# Designing a minibinder for a molluscan BTB domain

The target is a BTB domain-containing protein from Mollusca.

Target sequence: MSELHKIRDGRIKLDIGGHQFTTSLTSLTRDPASMLSAMFSGRHDLKTEADGSYFIDRDGTHFRYILNYLRDGMIKEGTLPLNDNLWRELLTEAEYYQLNDLTEYLSSLLYSKSTPEGDTFV

Starting binder: MSDEEIKEIIRAELREKGDRYSQFSSEERIDAILKYVRKYADGEKSLKEAVQSYAKKFGLEEALLRLIDIFFYLKFVIRQ

Computed backbone of the complex, before any changes:
Amino acid sequence: MSELHKIRDGRIKLDIGGHQFTTSLTSLTRDPASMLSAMFSGRHDLKTEADGSYFIDRDGTHFRYILNYLRDGMIKEGTLPLNDNLWRELLTEAEYYQLNDLTEYLSSLLYSKSTPEGDTFV
Amino acid sequence: MSDEEIKEIIRAELREKGDRYSQFSSEERIDAILKYVRKYADGEKSLKEAVQSYAKKFGLEEALLRLIDIFFYLKFVIRQ
């Protein structure tokens, strides 16, 4: 039975650095330019772990924000804490997954917090 | 989707978000939101550049975080 048949049953299990997530192919491939879309769109050689999950060797501590962004297509107001360190960590992960719009969003937040009015931009 | 249809969506979003967003609710400010969000969506300006241009035009630099959120969301609305 092919991996595509399992995906059509609607659930994909991810293991992100030991953190478990369950989601849909639709969510994972919402950004066609992303690493996740590439992984799950052309996954002829993609292998599961013994428990049926797909392992990604990244820090999964804050992956729920990445996943919710993909589920919603945006960052819903009030769901991302006002926390520069969190934003920096998420920026690193957004860059890794090639989530260009999210990367631009997080970069803009960090720039607006770190630059007084009238400073150089670029 | 027409400019007026998009502006109705902007009005509804600002109304739903409440008092923290009331300073963007004038028709002049809504017209400008659409103008700058289109420049962002078309790739002419980055998100940061579009938000900064809007904030500078209206003296709203204190509201950059809220503007970033609105502009980011509206890019997806325009792209539907």

All structures and outcomes here come from a structural model and remain unverified predictions.

## Helices 4 and 5 and the loop between them

Problem: What does Y73N, in binder helix 5, do to the starting design?

Solution: It is favored by the calculation and becomes the baseline, the best design so far. Y73 rests against target M74. Asparagine keeps that contact and adds a hydrogen bond to the backbone of target I75, which binder F72 now touches too. A small amide seems to suit this loop's exposed backbone.

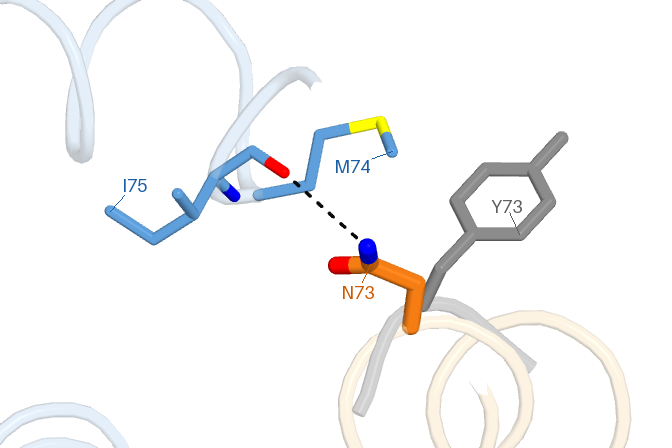
Y73N beside target M74 and I75, with the old side chain gray, the new one orange and target residues blue. In every panel, a dashed line is a polar contact in that particular model; some don't hold up in repeat predictions, and the text doesn't count them.

Problem: How does Q52M, in binder helix 4, compare with the baseline?

Solution: It comes out far behind in the prediction and is dropped. Q52 only grazes target Y111, yet with methionine the model cannot place the binder reliably. So light a contact does not explain so large a loss.

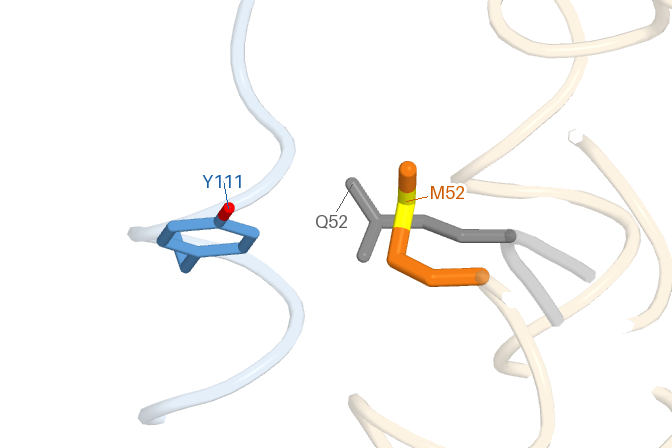
Q52M near target Y111.

Problem: What follows from K56E/E61D/E62R, in binder helix 4 and the next loop?

Solution: The variant is strongly disfavored, so the baseline stands. None of the original residues holds a steady target contact. R62 reaches target T120 and binder Y40 meets target E104, but the pose shifts and binder F72 leaves target I75. The charge reversals may move the binder, though their effects cannot be separated.

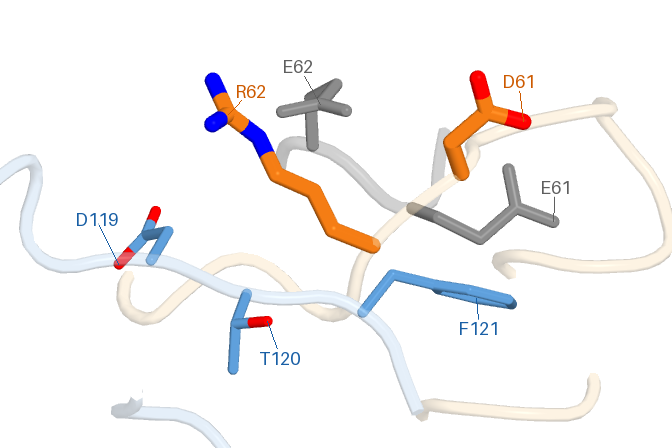
E62R and E61D near target D119, T120 and F121, with the old binder laid onto the new pose.

Problem: What is the effect of L47A, in binder helix 4?

Solution: It is predicted to diminish binding sharply and is discarded. L47 lies against target E104, Y105 and S108, and its backbone hydrogen bonds to E104. The alanine variant has no dependable pose, probably because a methyl group cannot fill the space leucine occupies.

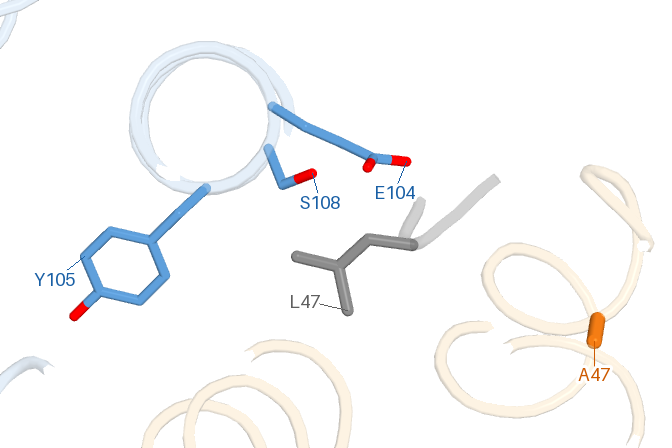
L47A overlaid on the baseline pose, with target E104, Y105 and S108.

Problem: How does the calculation treat D69N, in binder helix 5?

Solution: The variant comes out ahead and is the new baseline. Both residues hydrogen bond to target Y105, and binder Y21 gains contact with target E77. Asparagine keeps aspartate's size while shedding its charge, which may be easier to accommodate near the acidic E77.

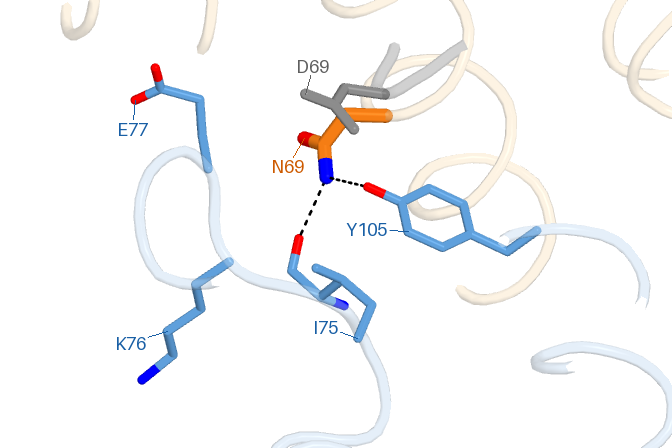
D69N among target I75, K76, E77 and Y105.

## Helices 1 and 2 and the face of helix 5

Problem: How does E16K/K48L/L65V, spanning binder helices 1, 4 and 5, fare?

Solution: It is predicted to boost binding, and all three mutations carry forward. Position 16 makes no steady contact either way. L48 keeps lysine's contact with target Y111 and adds S108, while the shorter V65 retains target L109 and trades W87 for P116.

Binder R20 gains a salt bridge to target D119, and binder R66 meets target P116. Meanwhile binder Y21 lets go of target E77, and binder F76 of target D101. A closer fit to the target's C-terminal loop may account for the gain, but no single mutation can claim it.

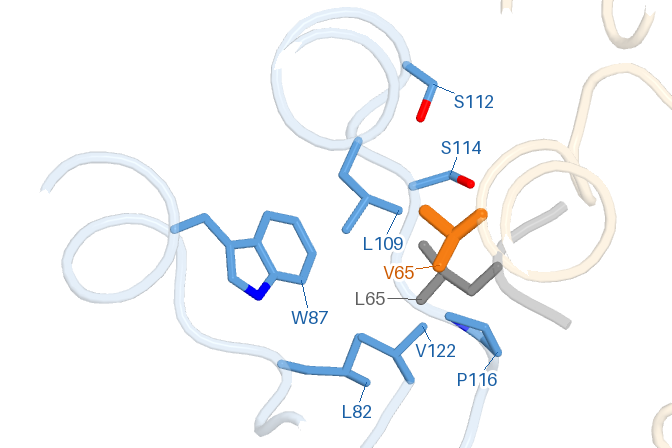
L65V with target W87, L109, P116 and their neighbors.

Problem: What happens with K17R, in binder helix 1?

Solution: The calculation strongly disfavors it, and the baseline is unchanged. K17 touches target E77 and forms a salt bridge with it, whereas the arginine variant has no convincing placement. Since the positive charge is preserved, the contacts offer no clear explanation.

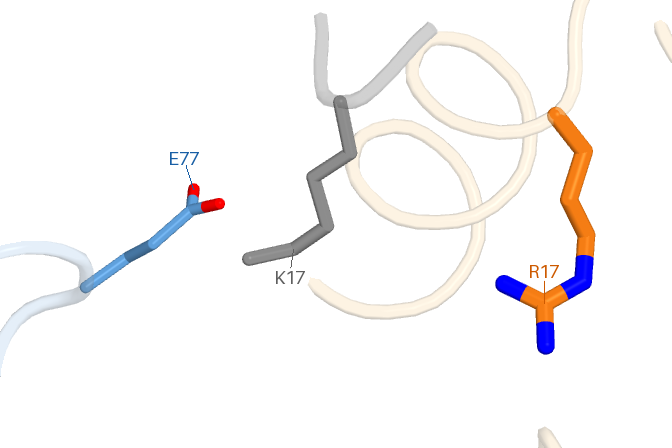
K17R overlaid on the baseline pose, with target E77.

Problem: Where does F72L, in binder helix 5, leave the design?

Solution: It falls far behind in the prediction and is set aside. F72 nestles among target Y69, I75, D101 and Y105, and with leucine the docking becomes uncertain. Leucine is also hydrophobic, so this tyrosine-lined site probably needs the size and flat shape of a ring.

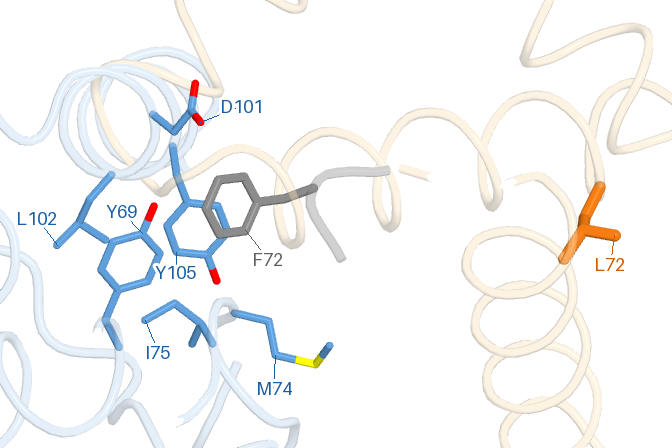
F72L overlaid on the baseline pose, with target Y69, I75, D101, Y105 and nearby residues.

Problem: What comes of S46Y/R66D/I68V, in the binder's loop before helix 4 and in helix 5?

Solution: The variant is disfavored and is not kept. Position 46 still only brushes target E104, and V68 retains isoleucine's contacts with target Y105, S108 and L109. D66, however, loses arginine's contact with target P116 and its salt bridge to D119. Binder R20 also releases D119, and binder V65 moves from target P116 to S112. Repulsion between the aspartates is a plausible cause, though it is not tested alone.

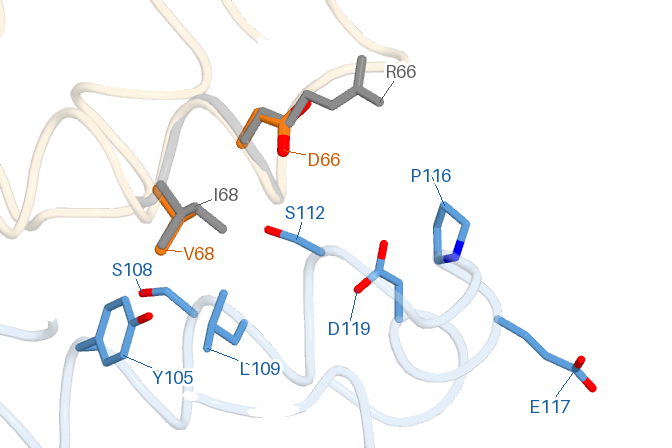
I68V and R66D near target Y105, S108, L109, P116 and D119.

Problem: What does the model make of F76L, in binder helix 5?

Solution: It predicts greatly diminished binding, so F76 stays. The phenylalanine leans on target M74, and the leucine variant yields no trustworthy complex. A broad aromatic face may cover the methionine better than a branched chain can.

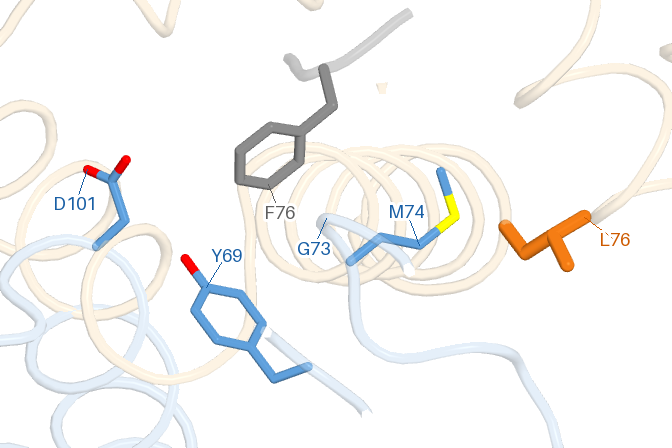
F76L overlaid on the baseline pose, with target Y69, G73, M74 and D101.

Problem: How does R20E, in binder helix 2, affect the design?

Solution: It is heavily disfavored and goes no further. R20 lies against target D119 and forms a salt bridge with it. With glutamate the model settles on no clear arrangement, likely because attraction turns into repulsion near target D119 and E77.

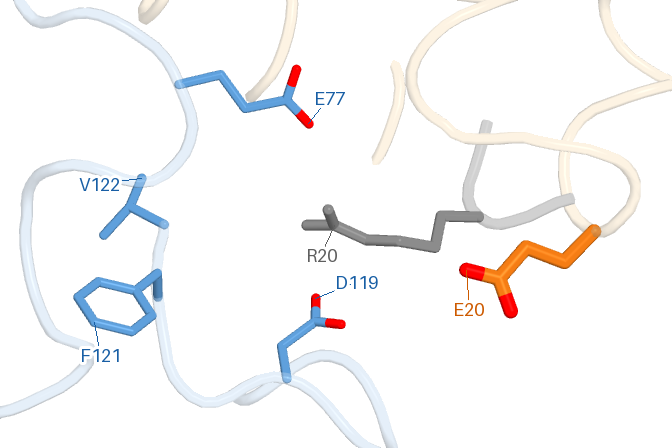
R20E overlaid on the baseline pose, with target E77, D119, F121 and V122.

## Helix 5 and the target's G73 to E77 loop

Problem: What is the outcome of Y40F/E62K/F76Y, in binder helix 3, the loop before helix 5 and helix 5 itself?

Solution: The variant comes out behind, leaving the baseline in place. Position 40 skims target E104 as before. E62 makes a backbone hydrogen bond with target S114, which K62 merely grazes. Y76 keeps target M74, adds G73 and hydrogen bonds to target R30, but binder F72 loses target I75 and binder R20 sits less snugly against target D119. The new hydrogen bond apparently cannot offset these losses, and which mutation causes them is unresolved.

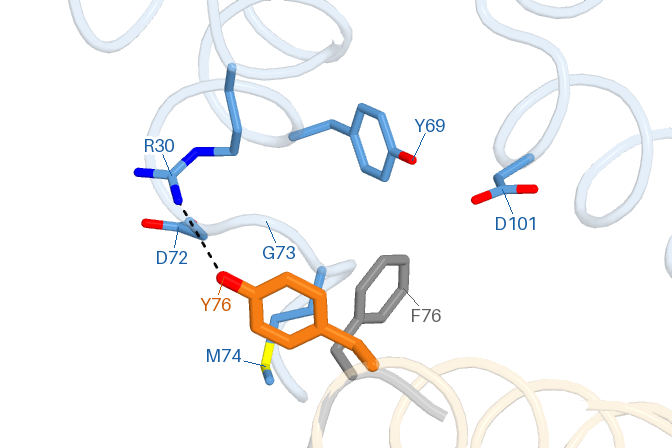
F76Y with target R30, G73, M74 and surrounding residues.

Problem: What does F72K/N73F/F76I, all in binder helix 5, do?

Solution: It is predicted to diminish binding severely and is rejected. In the baseline, F72 fills the site by target Y69, I75, D101 and Y105, N73 hydrogen bonds to the I75 backbone, and both N73 and F76 touch target M74. The variant has no reliable pose. It removes the amide and both original rings and puts a charge in a largely hydrophobic site, any of which could contribute.

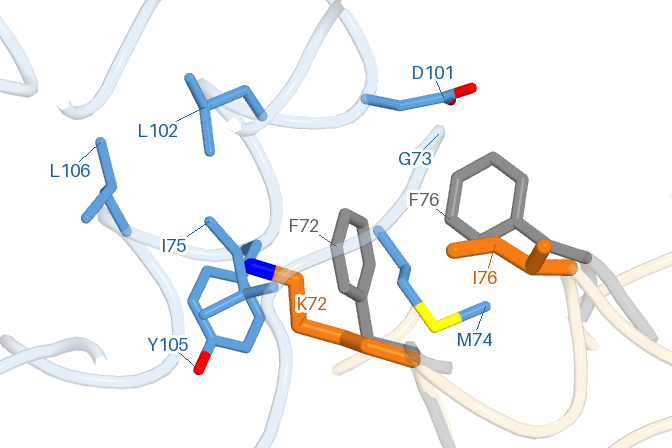
F72K and F76I overlaid on the baseline pose, with target M74, I75, D101, Y105 and their neighbors.

Problem: How does N69W, in binder helix 5, compare?

Solution: The calculation disfavors it, and N69 remains. Asparagine hydrogen bonds to target Y105 and touches V122. Tryptophan instead bonds to the backbone of target I75 and lies against K76 and E77, while binder R20 loosens against target D119. The bulky ring finds new partners, but they seem not to make up for the bond to Y105.

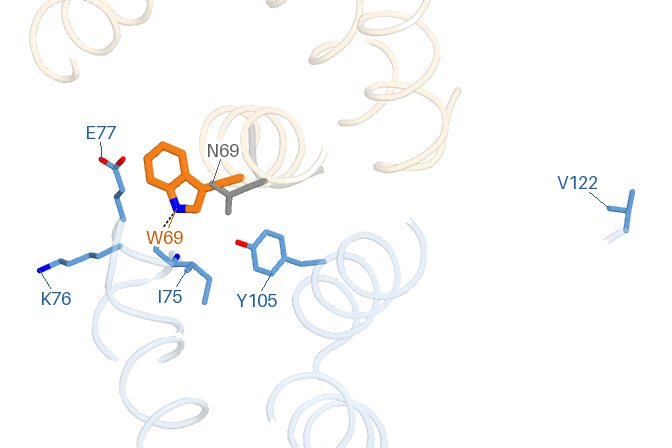
N69W among target I75, K76, E77, Y105 and V122.

## Helix 4 and the surrounding contacts

Problem: What does L47A, in binder helix 4, do on the present baseline?

Solution: It again comes out far behind and is dropped. Leucine still covers target E104, Y105 and S108, with a backbone hydrogen bond to E104, and alanine leaves the binder's position uncertain. The mutations adopted in between do not appear to reduce the need for this side chain.

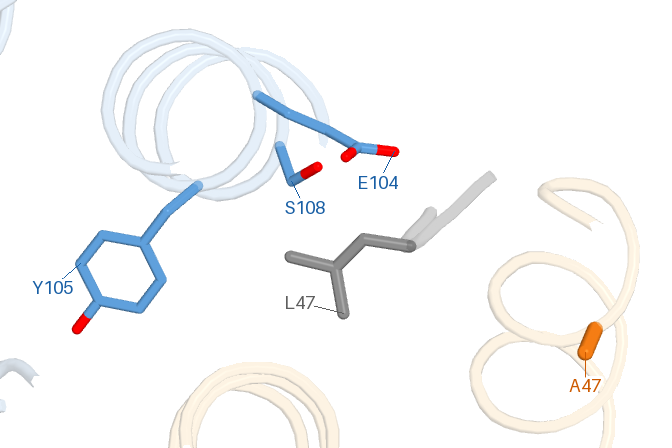
L47A overlaid on the present baseline pose, with target E104, Y105 and S108.

Problem: What about L47Y at the same binder position?

Solution: It is strongly disfavored, so leucine stays. Tyrosine touches target E104 and S108 but loses Y105 and the backbone hydrogen bond. Binder Y40 gains a hydrogen bond to target E104 and binder V65 meets target V122, yet binder K17, R20 and R66 lose close contact with target E77, D119 and P116, respectively. Together with alanine, this suggests a site fitted to a medium-sized aliphatic side chain.

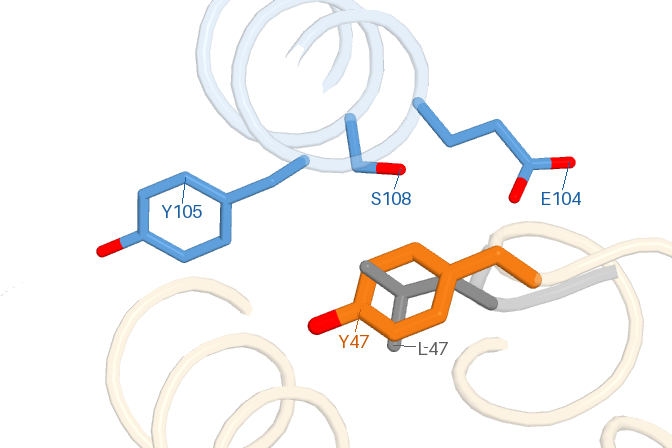
L47Y beside target E104, Y105 and S108.

Problem: How does K17R/D42N/L64K, in binder helices 1, 3 and 5, fare?

Solution: The variant comes out ahead in the prediction and becomes the baseline. R17 touches target E77 without lysine's salt bridge, position 42 has no steady contact either way, and K64 only brushes target S112, where leucine rests more fully. Binder N69 gains a hydrogen bond to the target I75 backbone and binder V65 meets target V122, while binder R20 loosens against target D119.

K17R alone is strongly disfavored on the same baseline, so the gain appears to depend on one or both accompanying mutations. The contacts do not reveal which.

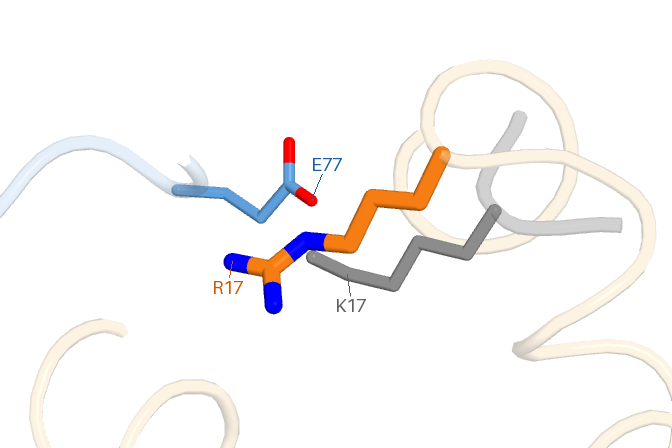
K17R beside target E77.

Problem: What results from N69Q, in binder helix 5?

Solution: It is predicted to diminish binding greatly and is not adopted. N69 hydrogen bonds to target Y105 and the I75 backbone, whereas glutamine simply rests against Y105. Binder R20 also loses its salt bridges to target E77 and D119, and binder V65 leaves target V122. The extra methylene probably carries the amide past its partners.

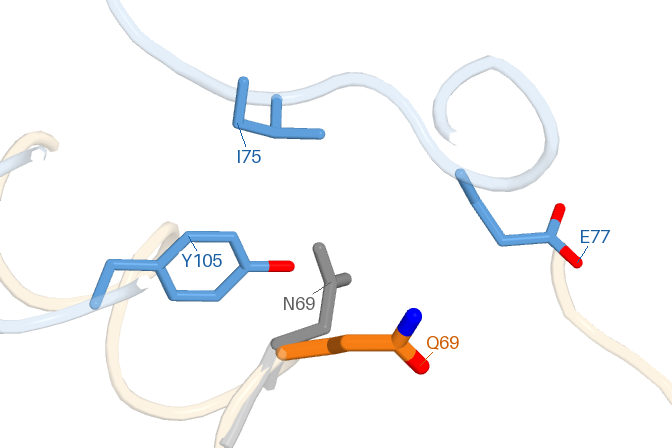
N69Q with target I75, E77 and Y105.

## The whole interface

The best design carries E16K/K17R/D42N/K48L/L64K/L65V/D69N/Y73N. It comes out far ahead of the start, with a confidently predicted interface.

Final binder: MSDEEIKEIIRAELRKRGDRYSQFSSEERIDAILKYVRKYANGEKSLLEAVQSYAKKFGLEEAKVRLINIFFNLKFVIRQ

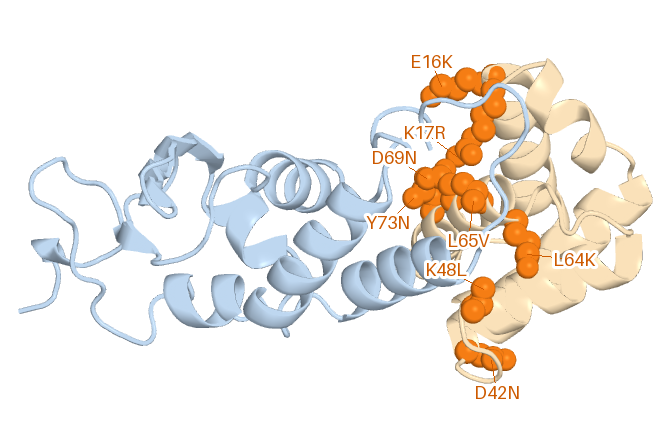
The final complex, with the target pale blue, the binder pale orange and side chains that differ from the start as orange spheres.

The predictions favor a hydrophobic core along the target helix bearing Y105. Binder position 47 calls for leucine and position 72 for phenylalanine, supported by I68 and the ring of F76. Binder L48, against target S108 and Y111, and V65, against target V122, also fit, although they enter only as part of a group.

Beside that core, the model prefers asparagine at binder positions 69 and 73, where short neutral amides reach the target I75 backbone and N69 also bonds to target Y105. Positive side chains complement the acidic rim: binder R20 pairs with target E77 and D119, R66 with D119, and K75 with D101.

The calculation argues against shrinking or enlarging binder L47, replacing F72 or F76 with leucine, putting a longer residue at 69, and placing acids opposite target D119. It also favors keeping binder Q52 over methionine, and accepts arginine at 17 only alongside other mutations.